Engineer: The target is phosphocarrier protein HPr from Enterocloster: MLEERFVLKDSMGLHARPAAQLMMALKDIQSAVTISGNGEQVDGKDVIQILSLGCVQGDQITFTAEGPDEEKAMEAVRRVMKELDC

The starting nanobody, numbered sequentially along its chain: QVQLVESGGGLVQAGGSLRLSCAASGFTLSDYITAWYRQAPGKEREWVAAIDGPGDIIRYADSVKGRFTISRDNAKNTVYLQMNSLKPEDTAVYYCNVLIMLPGGRLDEYWGQGTQVTVSA

In silico complex, binder last:
Amino acid sequence: MLEERFVLKDSMGLHARPAAQLMMALKDIQSAVTISGNGEQVDGKDVIQILSLGCVQGDQITFTAEGPDEEKAMEAVRRVMKELDC
Amino acid sequence: QVQLVESGGGLVQAGGSLRLSCAASGFTLSDYITAWYRQAPGKEREWVAAIDGPGDIIRYADSVKGRFTISRDNAKNTVYLQMNSLKPEDTAVYYCNVLIMLPGGRLDEYWGQGTQVTVSA
């Protein structure tokens, strides 16, 4: 199990575009990926669940990856999160 | 070109109902995610509800569960937000947000201009 925390830098928070980027990066990952924020915990492979977190700029969110390819999963998460300020 | 047009806002008394519409032109809503957001004066924009392309997955913010219903009519290329039992705290500009997921991993995101909803005591 891998766990990593991020601070949202996007001025619109975790809206539809970043949510879809996460889902696309994770859709072929076998490991379970969970996103925690605002006291909620959601499936990182489901765009609508990601949106429902309601996270905004400056919020801390935590990714948890557990499974056979959990390192590949977290690597994908890091790539997407690095790109969110574009 | 691509356009989103929100409509259905207005002034209503507490306990009343309104139905908001988000009509798309220049693309088809059936293959993408539509969400409603709202922004009250002096507050940050808040997610309200979302529906996926097929209409199978629907989520609501806790503040609106049981009162609001999101739906879609693919023949009219329109997503609706039915708002019942309206409260003064529902007063806001409501925005439609659409994400289009295209082949090859391309993502296009659109926002409408907003429609004002005012709920009086």

Analyst: All the structures and binding effects here come from prediction, so they are informed guesses rather than measurements.

Engineer: The first mutant has D52N, D56T and I57S in the binder's CDR2. D52 and I57 rest against target I48, while D56 makes no lasting contact. Would these swaps be expected to make a poorer binder?

Analyst: No, a better one, and it becomes the baseline. N52 and S57 still meet I48, and T56 stays free, so the contacts don't explain the gain. Shedding negative charge near target D46 might help, but no single swap can take the credit.

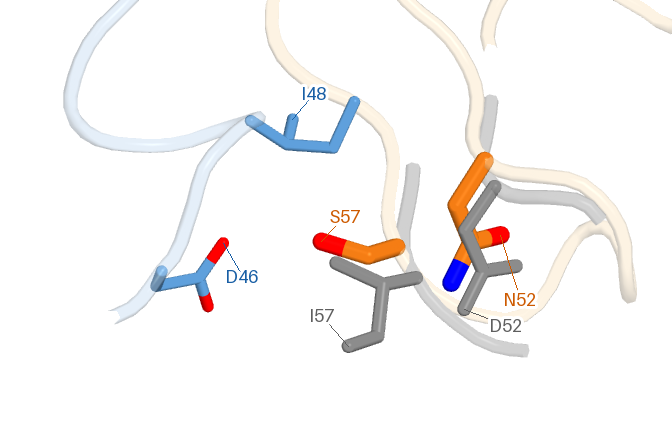
Binder swaps I57S and D52N by target D46 and I48, with old side chains gray, new ones orange and target residues blue. Only one of the repeated predictions is pictured each time, with dashes for its possible hydrogen bonds; a bond that most other predictions lack is treated as absent in the text.

Engineer: Next are P54S in CDR2, and L99G and L107I in CDR3. P54 has no steady partner. L99 lies against target A16, R17 and A20, while L107 hydrogen-bonds through its backbone to R17 and touches A20, Q21 and M24. Is predicted binding gained or reduced?

Analyst: Gained, so all three carry forward. S54 stays free, G99 just grazes A16, and I107 sits on R17 and A20. Elsewhere, binder Y37 reaches target H15, binder A50 reaches L51, and binder N97 hydrogen-bonds to the A16 backbone. Removing bulk at 99 may let the target's helix settle closer, though that swap isn't isolated.

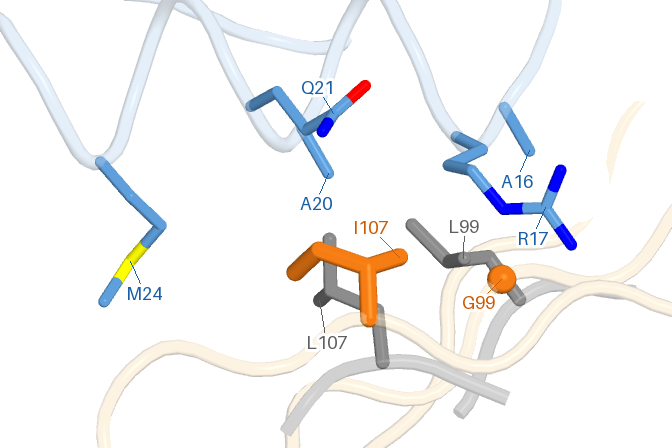
Binder swaps L107I and L99G with target A16, R17, A20, Q21 and M24.

Engineer: Now N52I, I58V and N97Q. Binder N52 leans on target I48, I58 only brushes it, and N97 has that bond to A16. How is modelled binding affected?

Analyst: Negatively, and severely, so the baseline stays. No reliable bound arrangement emerges. Glutamine's extra length could misplace the amide at 97, but the other swaps may contribute.

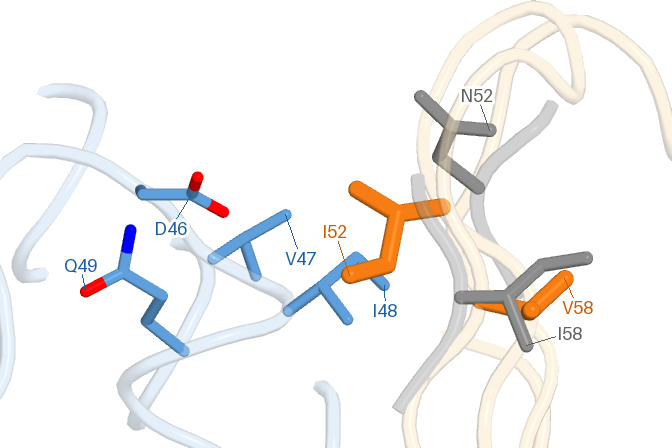
Binder swaps N52I and I58V, laid onto the baseline pose, with target D46, V47, I48 and Q49.

Engineer: Take M101F alone, in CDR3, where the methionine touches target M23. Is predicted binding lower or higher?

Analyst: Higher, and this is the new baseline. F101 reaches target A20 and M24 as well as M23. A broad aromatic ring probably covers this hydrophobic face of the helix better than a slim, flexible chain.

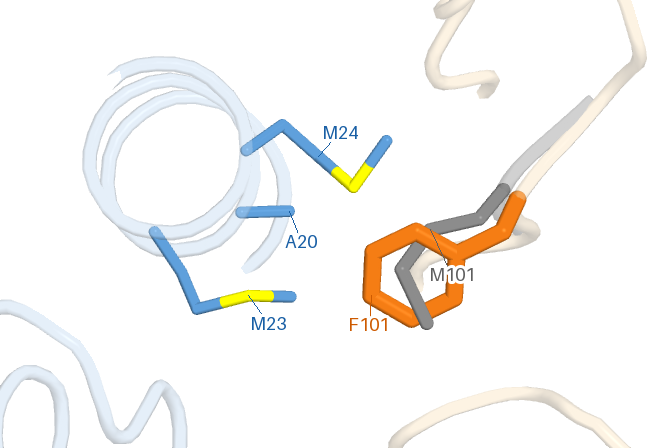
Binder swap M101F with target A20, M23 and M24.

Engineer: Consider I33R in CDR1, with G99L and F101L. Binder I33 nestles against target A16, V47 and I48, G99 skims A16, and F101 covers A20, M23 and M24. Where does this mutant rank in predicted binding?

Analyst: Far below the baseline, with no trustworthy placement on the target. It puts a charge among nonpolar residues, restores bulk at 99 and removes the ring at 101. Any of these could be responsible.

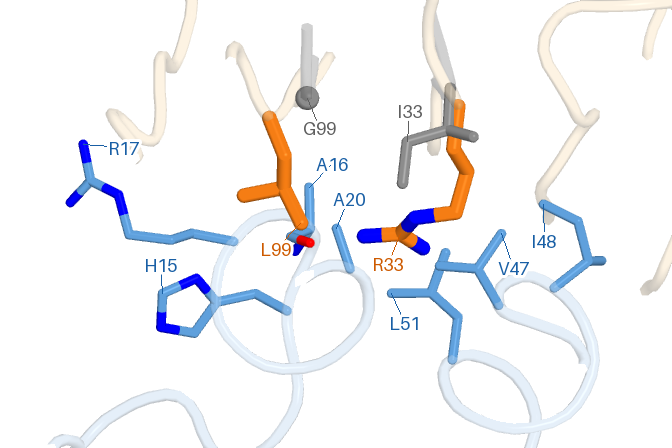
Binder swaps I33R and G99L, laid onto the baseline pose, with target H15, A16, R17, A20, V47, I48 and L51.

Engineer: Suppose we have I51L, at a CDR2 residue that hardly touches target I48. Would that be a poorer binder in the predictions?

Analyst: Yes, a poorer one, so I51 stays. Leucine makes the same faint contact, which leaves the loss unexplained. Its different branching might disturb the packing that supports the loop.

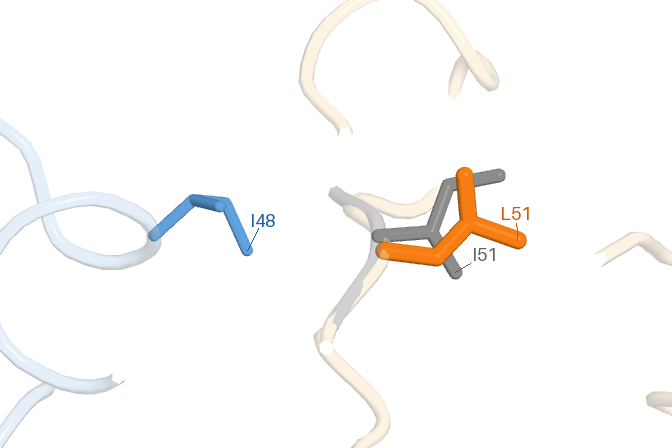
Binder swap I51L with target I48.

Engineer: D108A changes a CDR3 aspartate that grazes target R17. Is computed binding gained or reduced?

Analyst: Neither; it's about the same, and the baseline keeps D108. Alanine has no lasting target contact. Despite their opposite charges, the aspartate and arginine apparently gain little from so glancing an encounter.

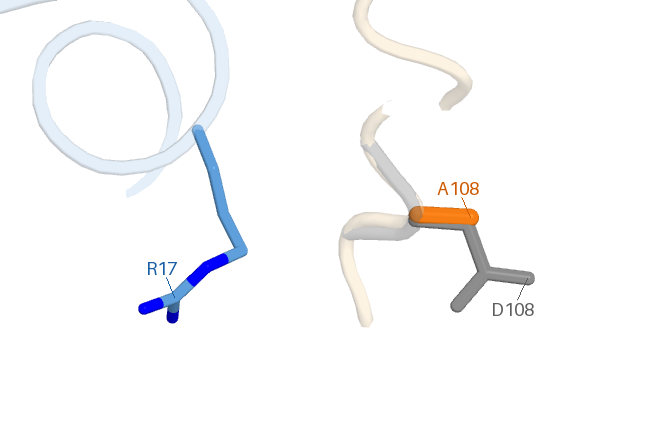
Binder swap D108A with target R17.

Engineer: Binder N97 both touches target A16 and hydrogen-bonds to its backbone. How does N97M affect predicted binding?

Analyst: Negatively, by a wide margin, so N97 stays. Methionine still touches A16, but the hydrogen bond is gone. Binder I33, Y37 and A50 also lose their contacts with target A16, H15 and L51, respectively. The short amide seems to secure a close fit that a longer, nonpolar chain cannot.

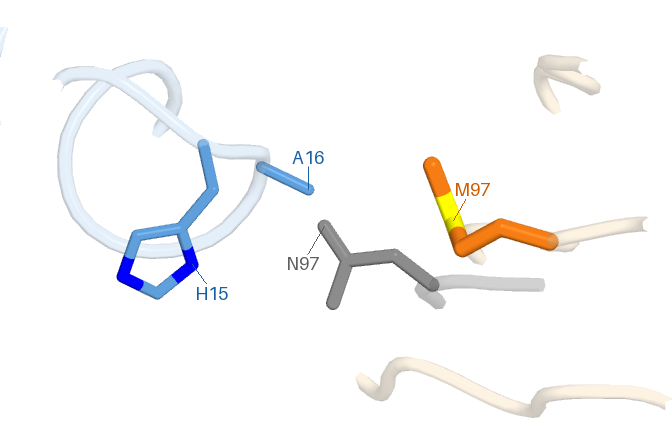
Binder swap N97M with target H15 and A16.

Engineer: Then come S57G, D108N and E109F. Binder S57 meets target I48, and D108 brushes R17. E109, in CDR3, lies along H15, A16 and R17, hydrogen-bonding to H15 and the backbone of the other two. Is expected binding lower or higher?

Analyst: Much lower, and none is kept. The prediction finds no convincing way to dock it. I suspect E109F, since phenylalanine's side chain cannot make those bonds, but it isn't tested alone.

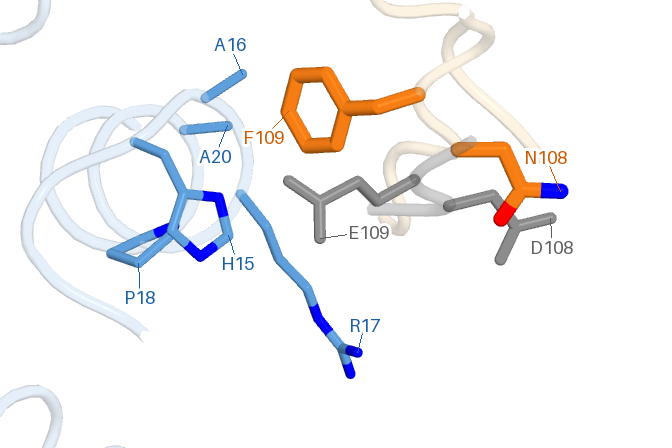
Binder swaps E109F and D108N with target H15, A16, R17, P18 and A20.

Engineer: Another mutant combines S57D, G99T and G105R. Binder S57 sits on target I48, while CDR3's G99 and G105 lightly touch A16 and M24, respectively. How should its predicted binding rank?

Analyst: Far below the baseline. D57 still meets I48 but brings its negative charge near target D46, while R105 lies on M24 near the positive target K27. T99 skims A16 and A20. Binder I107 gains M24, but binder I33, A50 and N52 lose A16, L51 and I48, respectively. Repulsion at both sites and crowding at 99 are all plausible causes.

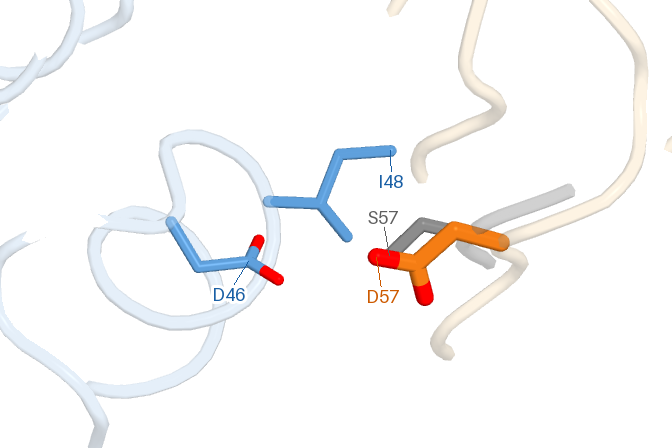
Binder swap S57D with target D46 and I48.

Engineer: Suppose that same serine against target I48 changes alone, as S57A. Would we expect a poorer binder?

Analyst: No, about as good as before, and S57 stays. Alanine keeps the I48 contact, suggesting that the hydroxyl adds little.

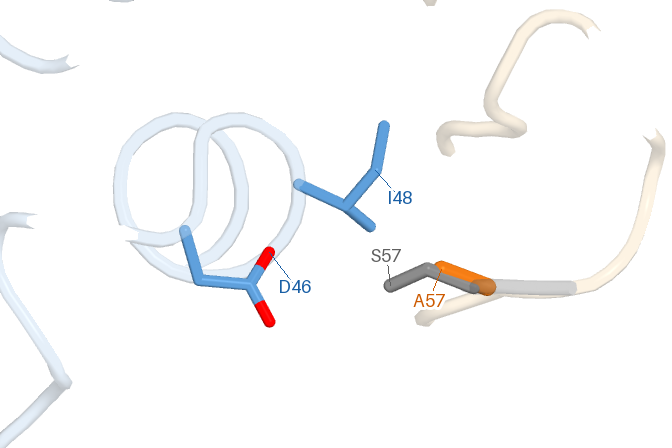
Binder swap S57A with target D46 and I48.

Engineer: Binder I33 fits against target A16, V47 and I48. With I33Y, is modelled binding gained or reduced?

Analyst: Greatly reduced, so I33 remains. Tyrosine touches A16, V47 and L51 and even hydrogen-bonds to the A16 backbone, but it loses I48. The site probably suits a compact hydrophobic side chain, and a new bond doesn't make up for a poorer fit.

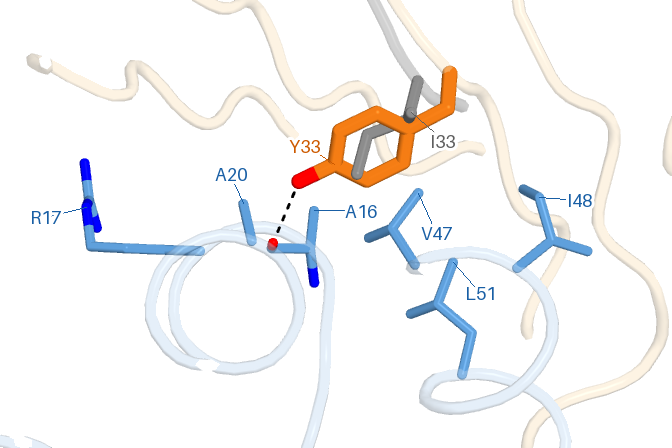
Binder swap I33Y with target A16, R17, A20, V47, I48 and L51.

Engineer: N52D restores the binder's original aspartate where asparagine now leans on target I48. How is predicted binding affected?

Analyst: It isn't, really, and N52 stays. The similarly shaped aspartate keeps that contact. Charge here seems to matter little, which casts doubt on D52N as the source of the first mutant's gain.

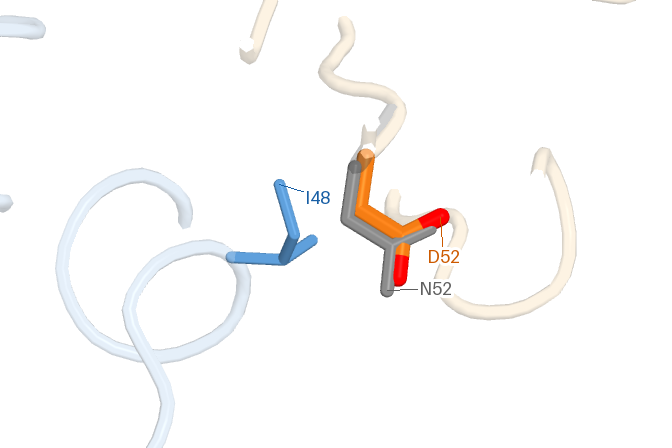
Binder swap N52D with target I48.

Engineer: What about N52R, G99D and E109Q? Binder N52 touches target I48, G99 grazes A16, and E109 bonds to H15 and the A16 and R17 backbone. Is computed binding lower or higher?

Analyst: Far lower, with no dependable bound structure, so the baseline holds. Arginine adds bulk by I48, aspartate may bury a charge by A16, and glutamine may accept those hydrogen bonds less well than glutamate. Their effects can't be separated.

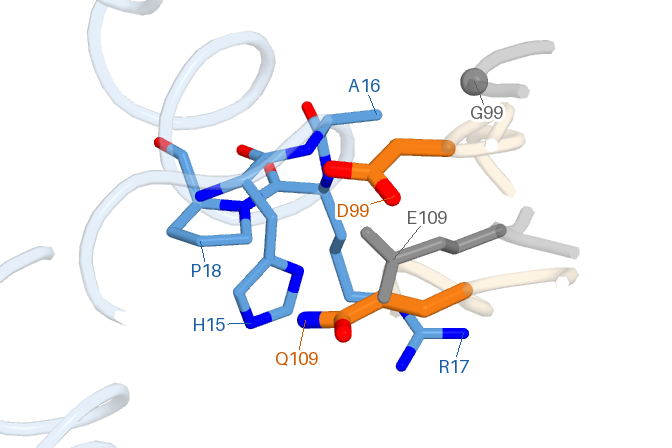
Binder swaps E109Q and G99D, laid onto the baseline pose, with target H15, A16, R17 and P18.

Engineer: I58K puts a charge at a CDR2 position that only skims target I48. Where does it rank in expected binding?

Analyst: Level with the baseline, which keeps I58. Lysine makes the same marginal contact, and its charged tip can presumably stay in water.

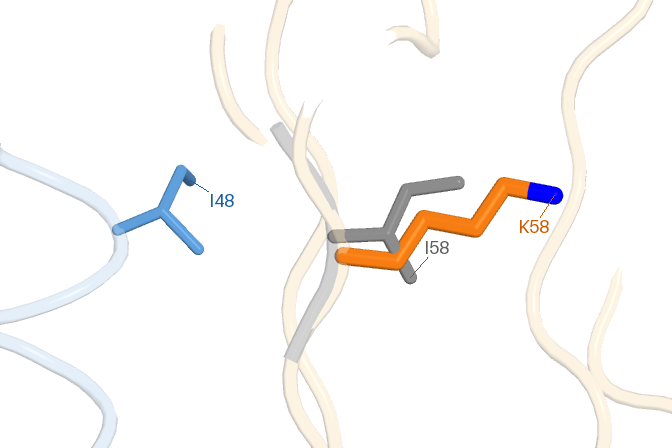
Binder swap I58K with target I48.

Engineer: Suppose L29S is present, at a CDR1 position with no steady target contact. Would the predicted binder be poorer?

Analyst: No, better, and it becomes the baseline. Serine has no lasting contact either, so the interface offers no explanation. An indirect effect on the shape of CDR1 is possible.

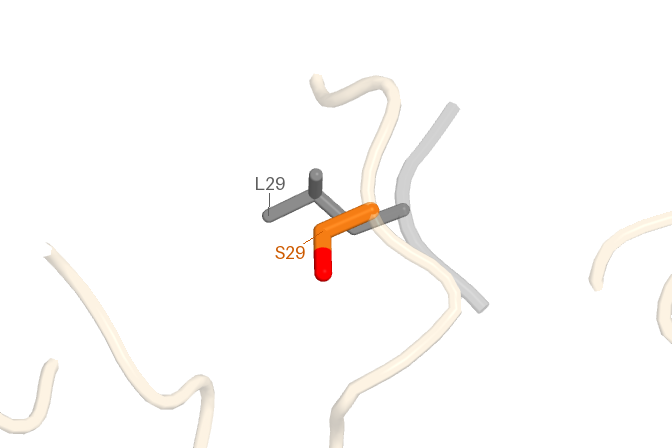
Binder swap L29S, with no target residue close enough to be drawn.

Engineer: On this baseline, N52 still rests against target I48. Is predicted binding gained or reduced with N52D now?

Analyst: Neither; it's essentially unchanged again, and N52 is kept. Aspartate still touches I48, supporting the idea that either of these short side chains fits.

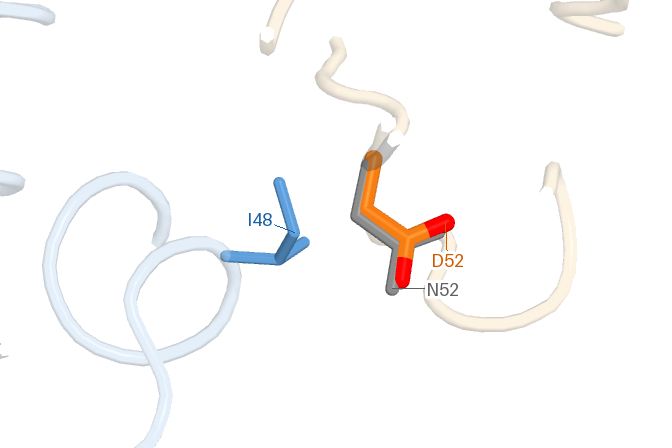
Binder swap N52D with target I48.

Engineer: Now take A35L in CDR1, with N52Y and F101I. Binder A35 brushes target L51, N52 meets I48, and F101 spans A20, M23 and M24. How is modelled binding affected?

Analyst: Very negatively, so the baseline stands. L35 presses on target H15, A16 and L51, and Y52 on M23, V47 and I48, while I101 keeps A20 and M24 but loses M23. Binder I33 trades A16 and I48 for A20, and binder E109 gains a salt bridge to R17. Despite the new contacts, the larger side chains may push the target out of place, and losing the ring at 101 may also hurt.

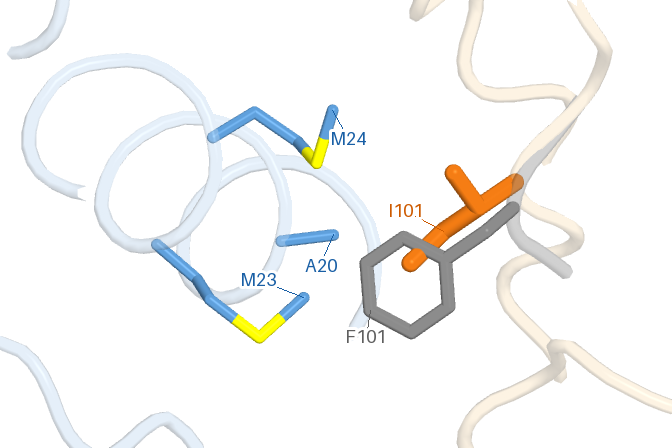
Binder swap F101I with target A20, M23 and M24.

Engineer: Which design comes out best overall?

Analyst: The one carrying L29S, D52N, P54S, D56T, I57S, L99G, M101F and L107I. It is predicted to bind far better than the start, with a confidently modelled interface: QVQLVESGGGLVQAGGSLRLSCAASGFTSSDYITAWYRQAPGKEREWVAAINGSGTSIRYADSVKGRFTISRDNAKNTVYLQMNSLKPEDTAVYYCNVGIFLPGGRIDEYWGQGTQVTVSA

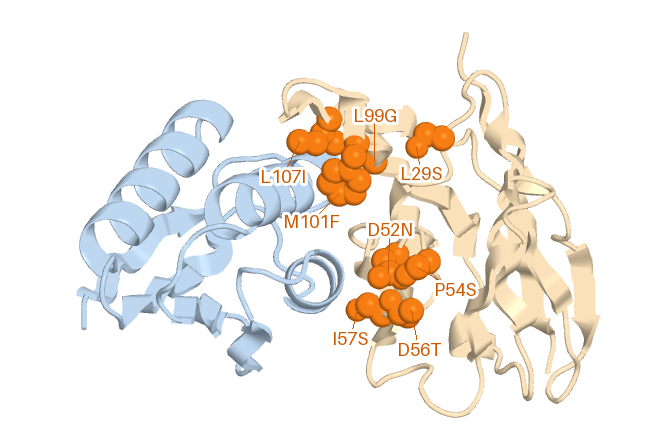
The final complex, with the target pale blue, the binder pale orange and side chains that differ from the start as orange spheres.

Engineer: So what does this target want from a binder?

Analyst: The predictions favor polar partners for target H15 and the backbone of A16 and R17. Binder N97 and E109 supply them, though only N97 is tested alone. The nonpolar surfaces favor a compact hydrophobic residue at binder 33, against A16, V47 and I48, and an aromatic ring at 101, across A20, M23 and M24. Binder I107 lies along R17, A20 and Q21. From the framework, Y37, R45 and W111 cover target M12 and H15, W47 covers L51 and S52, and CDR2's A50 and R59 help enclose I48.

Short side chains suit the binder's CDR2 contacts with I48: asparagine or aspartate at 52, and serine or alanine at 57. Isoleucine is preferred to leucine at 51, and serine to leucine at 29, for unclear reasons, while 58 and 108 look tolerant.

The clearest things to avoid are tyrosine at 33 and methionine at 97. Combined swaps also argue, less firmly, against bulk at 35, 52 or 99, replacing E109, and placing like charges near target D46 or K27.